Student: The target is large ribosomal subunit protein uL18.

Target sequence: MSKFTSRELRARRHRRLRGQLSGTPERPRLNVFRSGLNIYAQVIDDLAGHTLVSASTIDTELRGSLGEQRKLEQAHSVGKAVAERARAAGITKVVFDRGGYKYHGRVKAVAEGAREGGLEF

Starting minibinder sequence: DEEEEILASLQDILDYLKNDEDVVPDQIKMFSKLYELYKKKFKKAKYGKNFEKKKKRFKEISKELKEFFQ

Predicted structure:
């Protein structure tokens, strides 16, 4: 069997994690997607197939404060924003889905921001 | 280089869609909106270095992405 690319290895890790982790209406899934330019956090009800709330570095409400921040600080702000939006929608408990990324850098910053914004996981 | 960062971000979206089995419908909608945003930004970035090569790459990635967005 040939070696997988780094992108395929991430996907394999994510599939493995998802086998143990799913979002419900009572405890939705806080998912992180990371790109080179941006980071995205979504709170997902996997039974309904809906994103309940989201936040990202492309949000117009956040761009004013994000513009001078480094990417790590931007990720923290995104995490806090998604948590505040989730709480406004009545969501306090989630399961964290690191998206097959290591719990490090921007992904960790999202999680820390989300906890600061009041989400439990 | 903004064009290269846009292309890298689009490639990351494509790789996520191609390799993750559990993408829910609303995530696909979000990626479609991101594609449209990045497309607008890419069209504004013109006359940069290697523009024709970047444009070809953009068209290739767009073709694959559209298969997921229908």

Tutor: Every structure and outcome here is predicted, and none is measured.

Student: What does p.Asp12Tyr + p.Asp22Gln do to the binder?

Tutor: It is predicted to impair binding relative to the starting design, our reference until something outranks it. Binder Asp12 in helix 1 and Asp22 in the following loop form salt bridges with target Arg7 and Arg18, respectively. Removing their charges may be the cost, but the variant cannot be placed reliably, so its contacts are unknown.

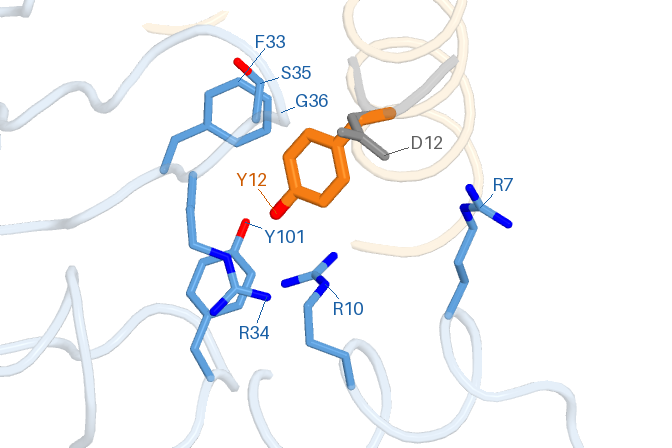
p.Asp12Tyr is overlaid on the reference pose, with the old side chain gray, the new one orange, and target residues including Arg7 and Phe33 blue. The close-ups each come from a single predicted structure, whose polar contacts are dashed; some don't hold up in repeat predictions, and the text doesn't count them.

Student: What about p.Ser9Ala + p.Val24Thr?

Tutor: This pair is predicted to impair binding. Binder Ser9 in helix 1 hydrogen-bonds to the backbone of target Leu37, while loop residue Val24 rests against target Ile44 and Gly49. The new pose is uncertain, but alanine lacks the hydroxyl, and threonine brings polarity to a nonpolar contact.

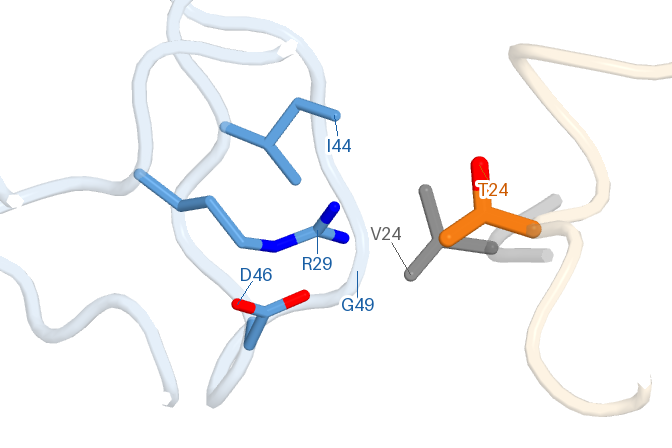
p.Val24Thr is shown with target Arg29, Ile44, Asp46 and Gly49.

Student: And p.Glu5Lys + p.Asp12Glu + p.Asp26Met?

Tutor: Predicted binding is greatly impaired, with no dependable pose. The substitutions reverse a charge beside target Leu37, lengthen the acid paired with target Arg7, and replace the helix 2 aspartate that hydrogen-bonds to target Thr51's backbone. Their effects cannot be separated.

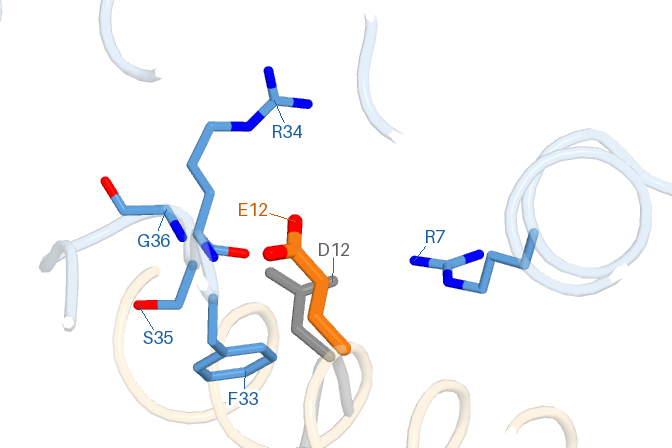
p.Asp12Glu is overlaid on the reference pose near target Arg7, Phe33 and Gly36.

Student: How does p.Tyr16His fare alone?

Tutor: It is predicted to impair binding. Binder Tyr16 in helix 1 lies against target Arg10, His14 and Phe33. Histidine's placement is unresolved, but its smaller, more polar ring may cover that surface less well.

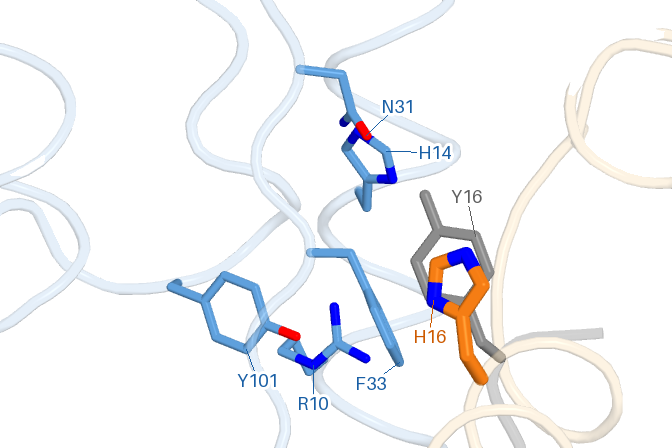
p.Tyr16His appears with target Arg10, His14 and Phe33.

Student: What happens with p.Asp12Gly + p.Tyr38Ala?

Tutor: The prediction is impaired binding, with an uncertain pose. Glycine removes the partner of target Arg7 and may loosen helix 1. In helix 2, alanine removes the ring that touches target Leu37 and the hydroxyl available to target Asn38.

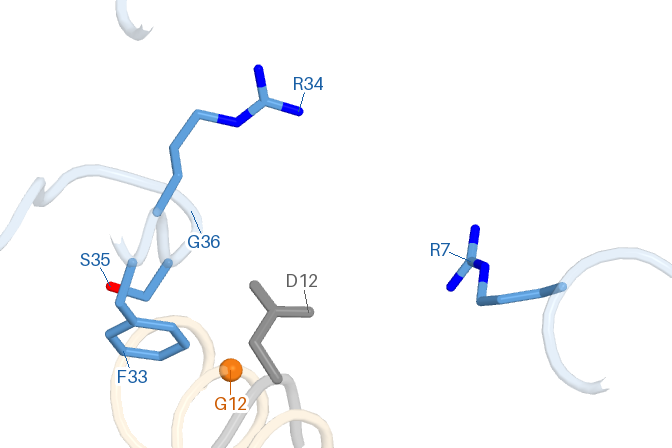
p.Asp12Gly is drawn beside target Arg7, Phe33 and Gly36.

Student: And p.Asp15Ile?

Tutor: Predicted binding is essentially unchanged, and the reference stays. Isoleucine in helix 1 still touches target Arg7 but loses the salt bridge. Binder Asn19 also loses its backbone hydrogen bond to target Arg15, and binder Asp22 its packing against target Arg18. These interactions therefore seem dispensable.

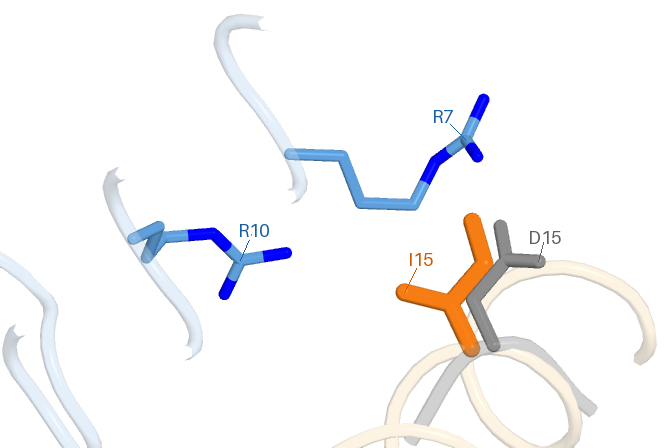
p.Asp15Ile is shown with target Arg7 and Arg10.

Student: What of p.Ser9Leu + p.Asp20Leu + p.Gln27Ser?

Tutor: Together they are predicted to impair binding. Leucine side chains cannot reproduce binder Ser9's hydrogen bond or the polar links from loop residue Asp20 to target Arg10 and His14. Serine may also fall short of target Asn31 and Ile44, which Gln27 reaches from helix 2. No trustworthy pose confirms this.

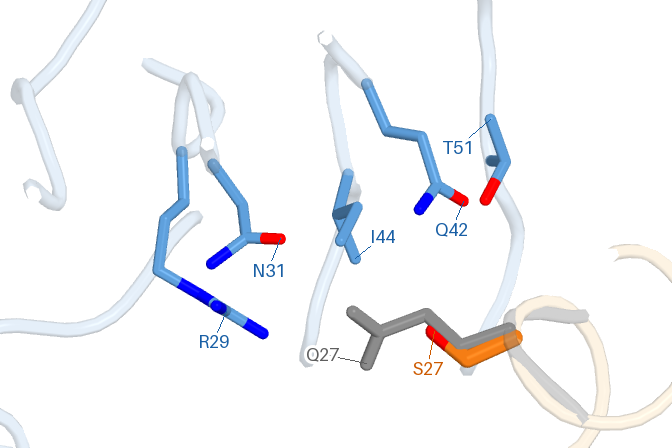
p.Gln27Ser is overlaid on the reference pose near target Asn31, Gln42 and Ile44.

Student: How about p.Ser9Leu + p.Asp12Lys + p.Val24Ser?

Tutor: This variant is predicted to impair binding severely. Its contacts are unresolved, but lysine could repel target Arg7, leucine lacks binder Ser9's hydroxyl, and serine offers target Ile44 less nonpolar surface than valine.

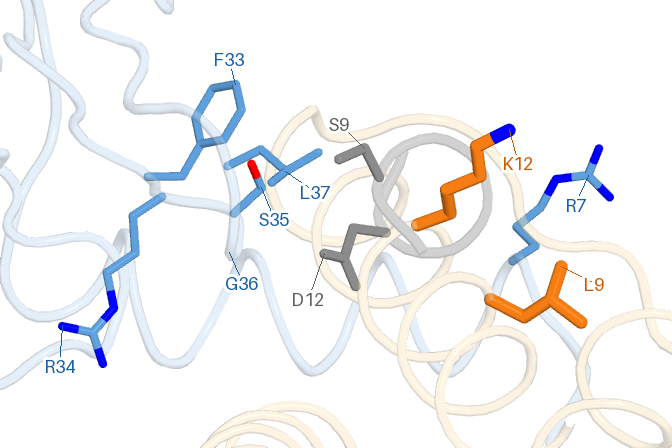
p.Asp12Lys and p.Ser9Leu appear with target Arg7, Phe33 and Leu37.

Student: What does p.Pro25Leu do?

Tutor: It is predicted to impair binding. Binder Pro25, at the start of helix 2, only grazes target Gly49, and leucine's placement is uncertain. The contacts do not explain this result.

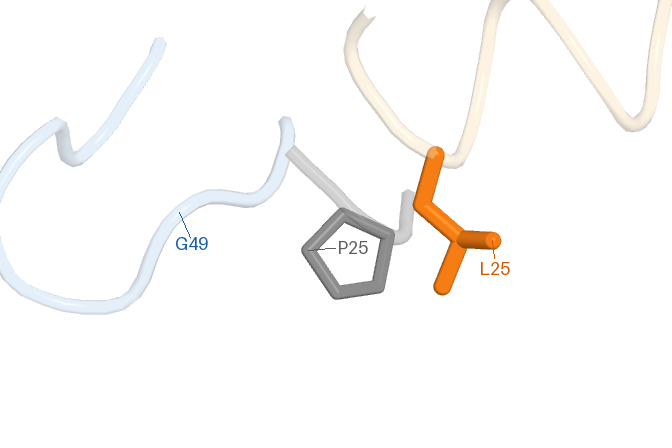
p.Pro25Leu is drawn beside target Gly49.

Student: And p.Asp12Gly + p.Val24Leu + p.Tyr38Phe?

Tutor: A large impairment is predicted, without a reliable pose. Besides removing the acid facing target Arg7, the variant puts more bulk near target Ile44 and drops the hydroxyl near target Asn38. Any of these could contribute.

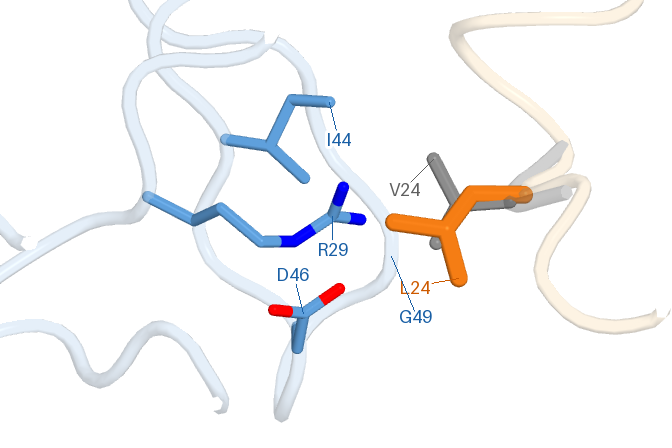
p.Val24Leu is overlaid on the reference pose near target Ile44, Asp46 and Gly49.

Student: What about p.Asp12Tyr + p.Asp15Gln + p.Tyr16Trp?

Tutor: These are predicted to impair binding sharply. Helix 1 loses the acids paired with target Arg7, and a larger ring replaces the tyrosine against target Phe33. Lost charge and crowding are plausible causes, though the geometry is unsettled.

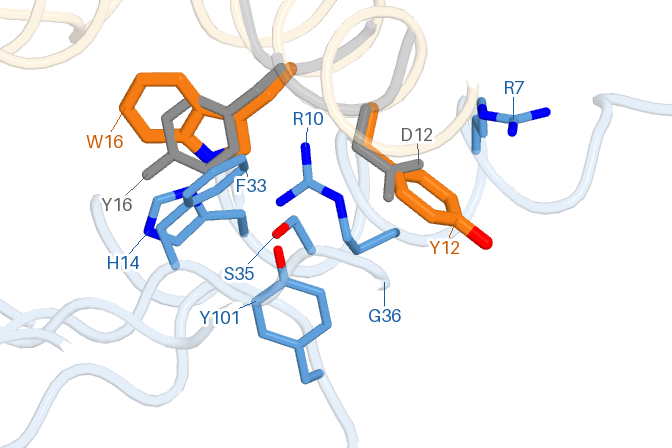
p.Tyr16Trp and p.Asp12Tyr are overlaid on the reference pose near target Arg7, His14 and Phe33.

Student: And p.Ile6Leu + p.Asp12His + p.Tyr38Phe?

Tutor: Predicted binding is heavily impaired, and the pose is unclear. Binder Ile6 in helix 1 merely brushes target Leu37, while the other substitutions remove polar partners of target Arg7 and Asn38. Every replacement of binder Asp12 so far accompanies a setback, but none is tested alone.

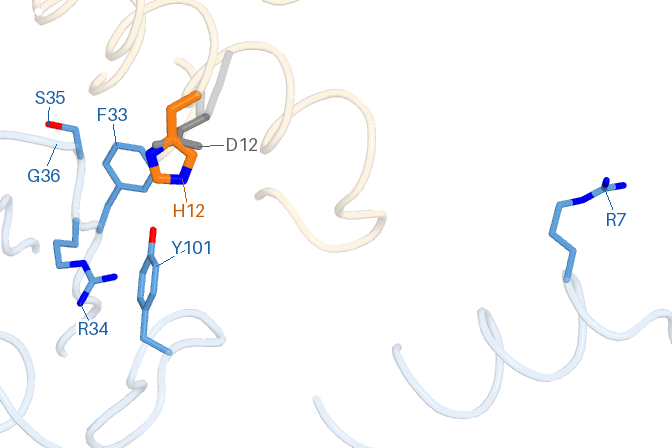
p.Asp12His is shown with target Arg7, Phe33 and Tyr101.

Student: How does p.Asp26Asn + p.Gln27Ala compare?

Tutor: It is predicted to impair binding. Binder Asp26 contacts target His50 and Thr51, and binder Gln27 hydrogen-bonds to target Asn31. Asparagine changes the charge and bonding pattern, while alanine has no amide to offer. With the pose in doubt, either could be responsible.

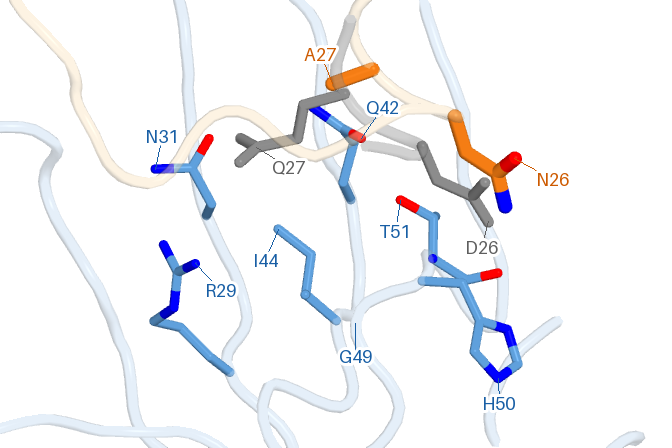
p.Asp26Asn and p.Gln27Ala appear with target Asn31, Ile44, His50 and Thr51.

Student: What of p.Tyr16Gln + p.Met30Ser?

Tutor: Impaired binding is predicted. Binder Tyr16 meets target Phe33, and Met30 in helix 2 meets target Tyr40. Smaller polar side chains probably cover those rings poorly, although their contacts cannot be assigned.

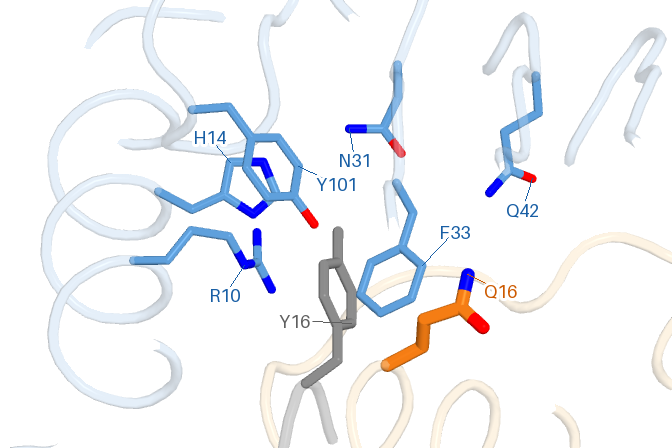
p.Tyr16Gln is drawn with target Arg10, His14 and Phe33.

Student: And p.Ser9Glu + p.Asp22Asn?

Tutor: This pair is predicted to improve binding greatly and becomes the reference. Where serine bonds only to target Leu37's backbone, Glu9 hydrogen-bonds to target Ser35, Asn38 and the backbones of Gly36 and Leu37, and also leans on that leucine. Its longer reach and carboxylate seem well suited to this loop's hydrogen-bond donors.

At binder position 22, a backbone hydrogen bond replaces the salt bridge to target Arg18. Binder Asp12, Asn19 and Leu37 lose their respective links to target Arg7, Arg15 and Ile58. The contacts suggest a role for Glu9, but the gain belongs to the pair.

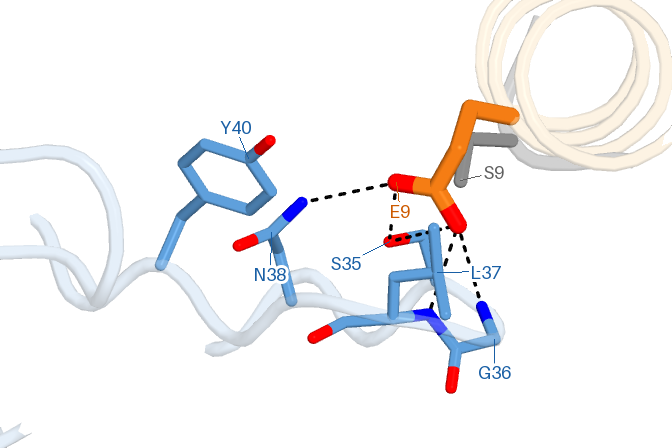
p.Ser9Glu is shown with target Ser35, Gly36, Leu37 and Asn38.

Student: What does p.Glu3Gln + p.Ala8Gly + p.Pro25Gln do to that reference?

Tutor: It is predicted to improve binding, and all three substitutions carry forward. Binder positions 3 and 8 in helix 1 have no lasting target contact before or after, and Gln25 touches target Gly49 less than proline does. The pose shifts: binder Tyr16 gains target Gly99, binder Leu34 leaves target Ile58, and binder Asp20 approaches the similarly charged target Asp97. These changes do not clearly explain the gain.

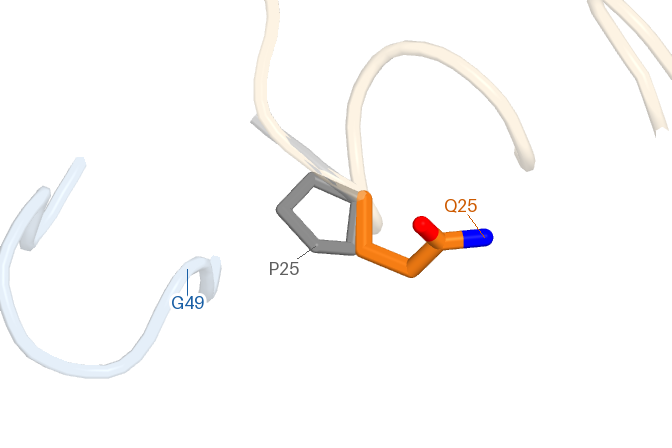
p.Pro25Gln appears beside target Gly49, with the old binder overlaid on the new pose.

Student: How about p.Glu9His?

Tutor: Binding is predicted to be greatly impaired, so Glu9 stays. Histidine keeps a hydrogen bond to target Ser35 and touches Gly36, but loses the bonds to target Asn38 and the loop backbone. The pose shifts, and even new salt bridges from binder Asp12 to target Arg7 and Arg10 do not compensate. This single substitution supports the importance of glutamate's network.

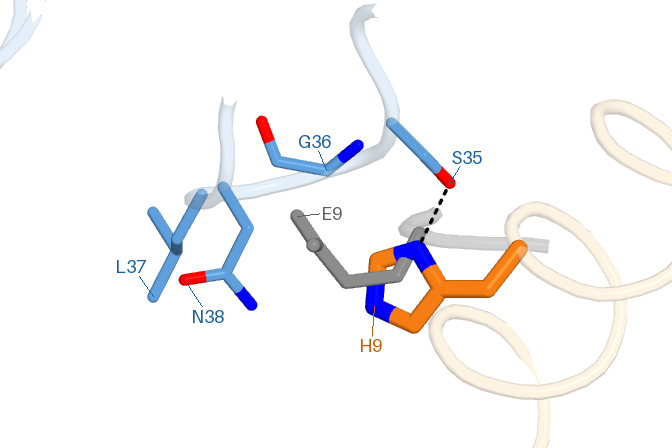
p.Glu9His is drawn with target Ser35, Gly36, Leu37 and Asn38.

Student: And p.Leu34Met + p.Gln70Ser?

Tutor: The pair is predicted to impair binding and is not kept. Methionine in helix 2 rests against target Tyr40 as leucine does, and the binder's terminal residue makes no steady contact in either form. The contacts leave the loss unexplained.

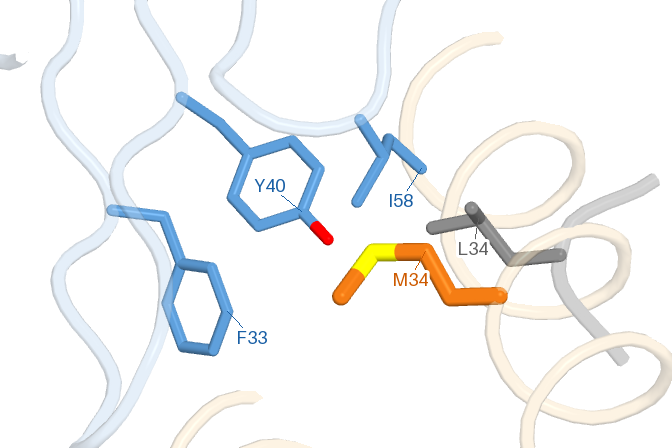
p.Leu34Met is shown with target Phe33, Tyr40 and Ile58.

Student: What does p.Asp20Asn do?

Tutor: It is predicted to improve binding greatly, giving a new reference. Binder Asp20 sits near target Asp97, whereas asparagine hydrogen-bonds to target Gly99's backbone. Binder Asp12 also gains contact with target Phe33. A neutral amide of similar size probably relieves repulsion while supplying a hydrogen-bond donor.

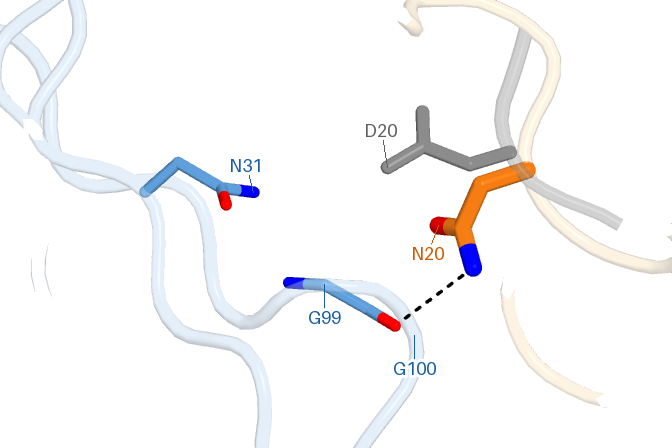
p.Asp20Asn appears with target Asn31, Gly99 and Gly100.

Student: Which design ranks best overall?

Tutor: The one carrying p.Glu3Gln + p.Ala8Gly + p.Ser9Glu + p.Asp20Asn + p.Asp22Asn + p.Pro25Gln. It is predicted to bind far better than the start, with a confidently modelled interface.

Final sequence: DEQEEILGELQDILDYLKNNENVVQDQIKMFSKLYELYKKKFKKAKYGKNFEKKKKRFKEISKELKEFFQ

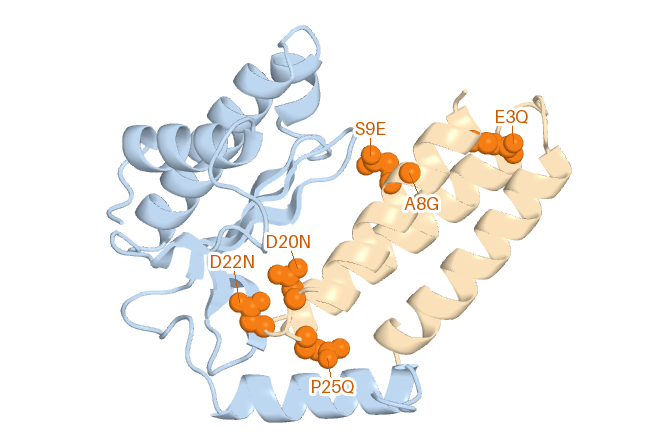
The final complex shows the target in pale blue and the binder in pale orange, with side chains that differ from the start as orange spheres.

Student: What does this target want from a binder?

Tutor: The predictions favor glutamate at binder position 9, bonding to the target loop from Ser35 to Asn38. They favor neutral amides in the binder's loop, with Asn20 reaching target Gly99 and, less certainly beneficial, Asn22 meeting target Arg29 and Asp97.

Binder Asp12, Ile13, Tyr16 and Phe31 surround target Phe33, with tyrosine preferred over histidine at 16. Nonpolar binder Val24, Met30 and Leu34 lie against target Ile44, Gln42 and Tyr40, respectively. Binder Asp26, Gln27 and Tyr38 supply hydrogen bonds to target Thr51, Asn31 and Asn38.

The predictions disfavor histidine at binder position 9, leucine at 25 and an acid close to target Asp97. Replacing binder Asp12 or trimming the packing side chains also looks risky, though that evidence comes mostly from combined substitutions. Despite the target's many arginines, the predictions favor well-placed hydrogen bonds and packing over extra salt bridges.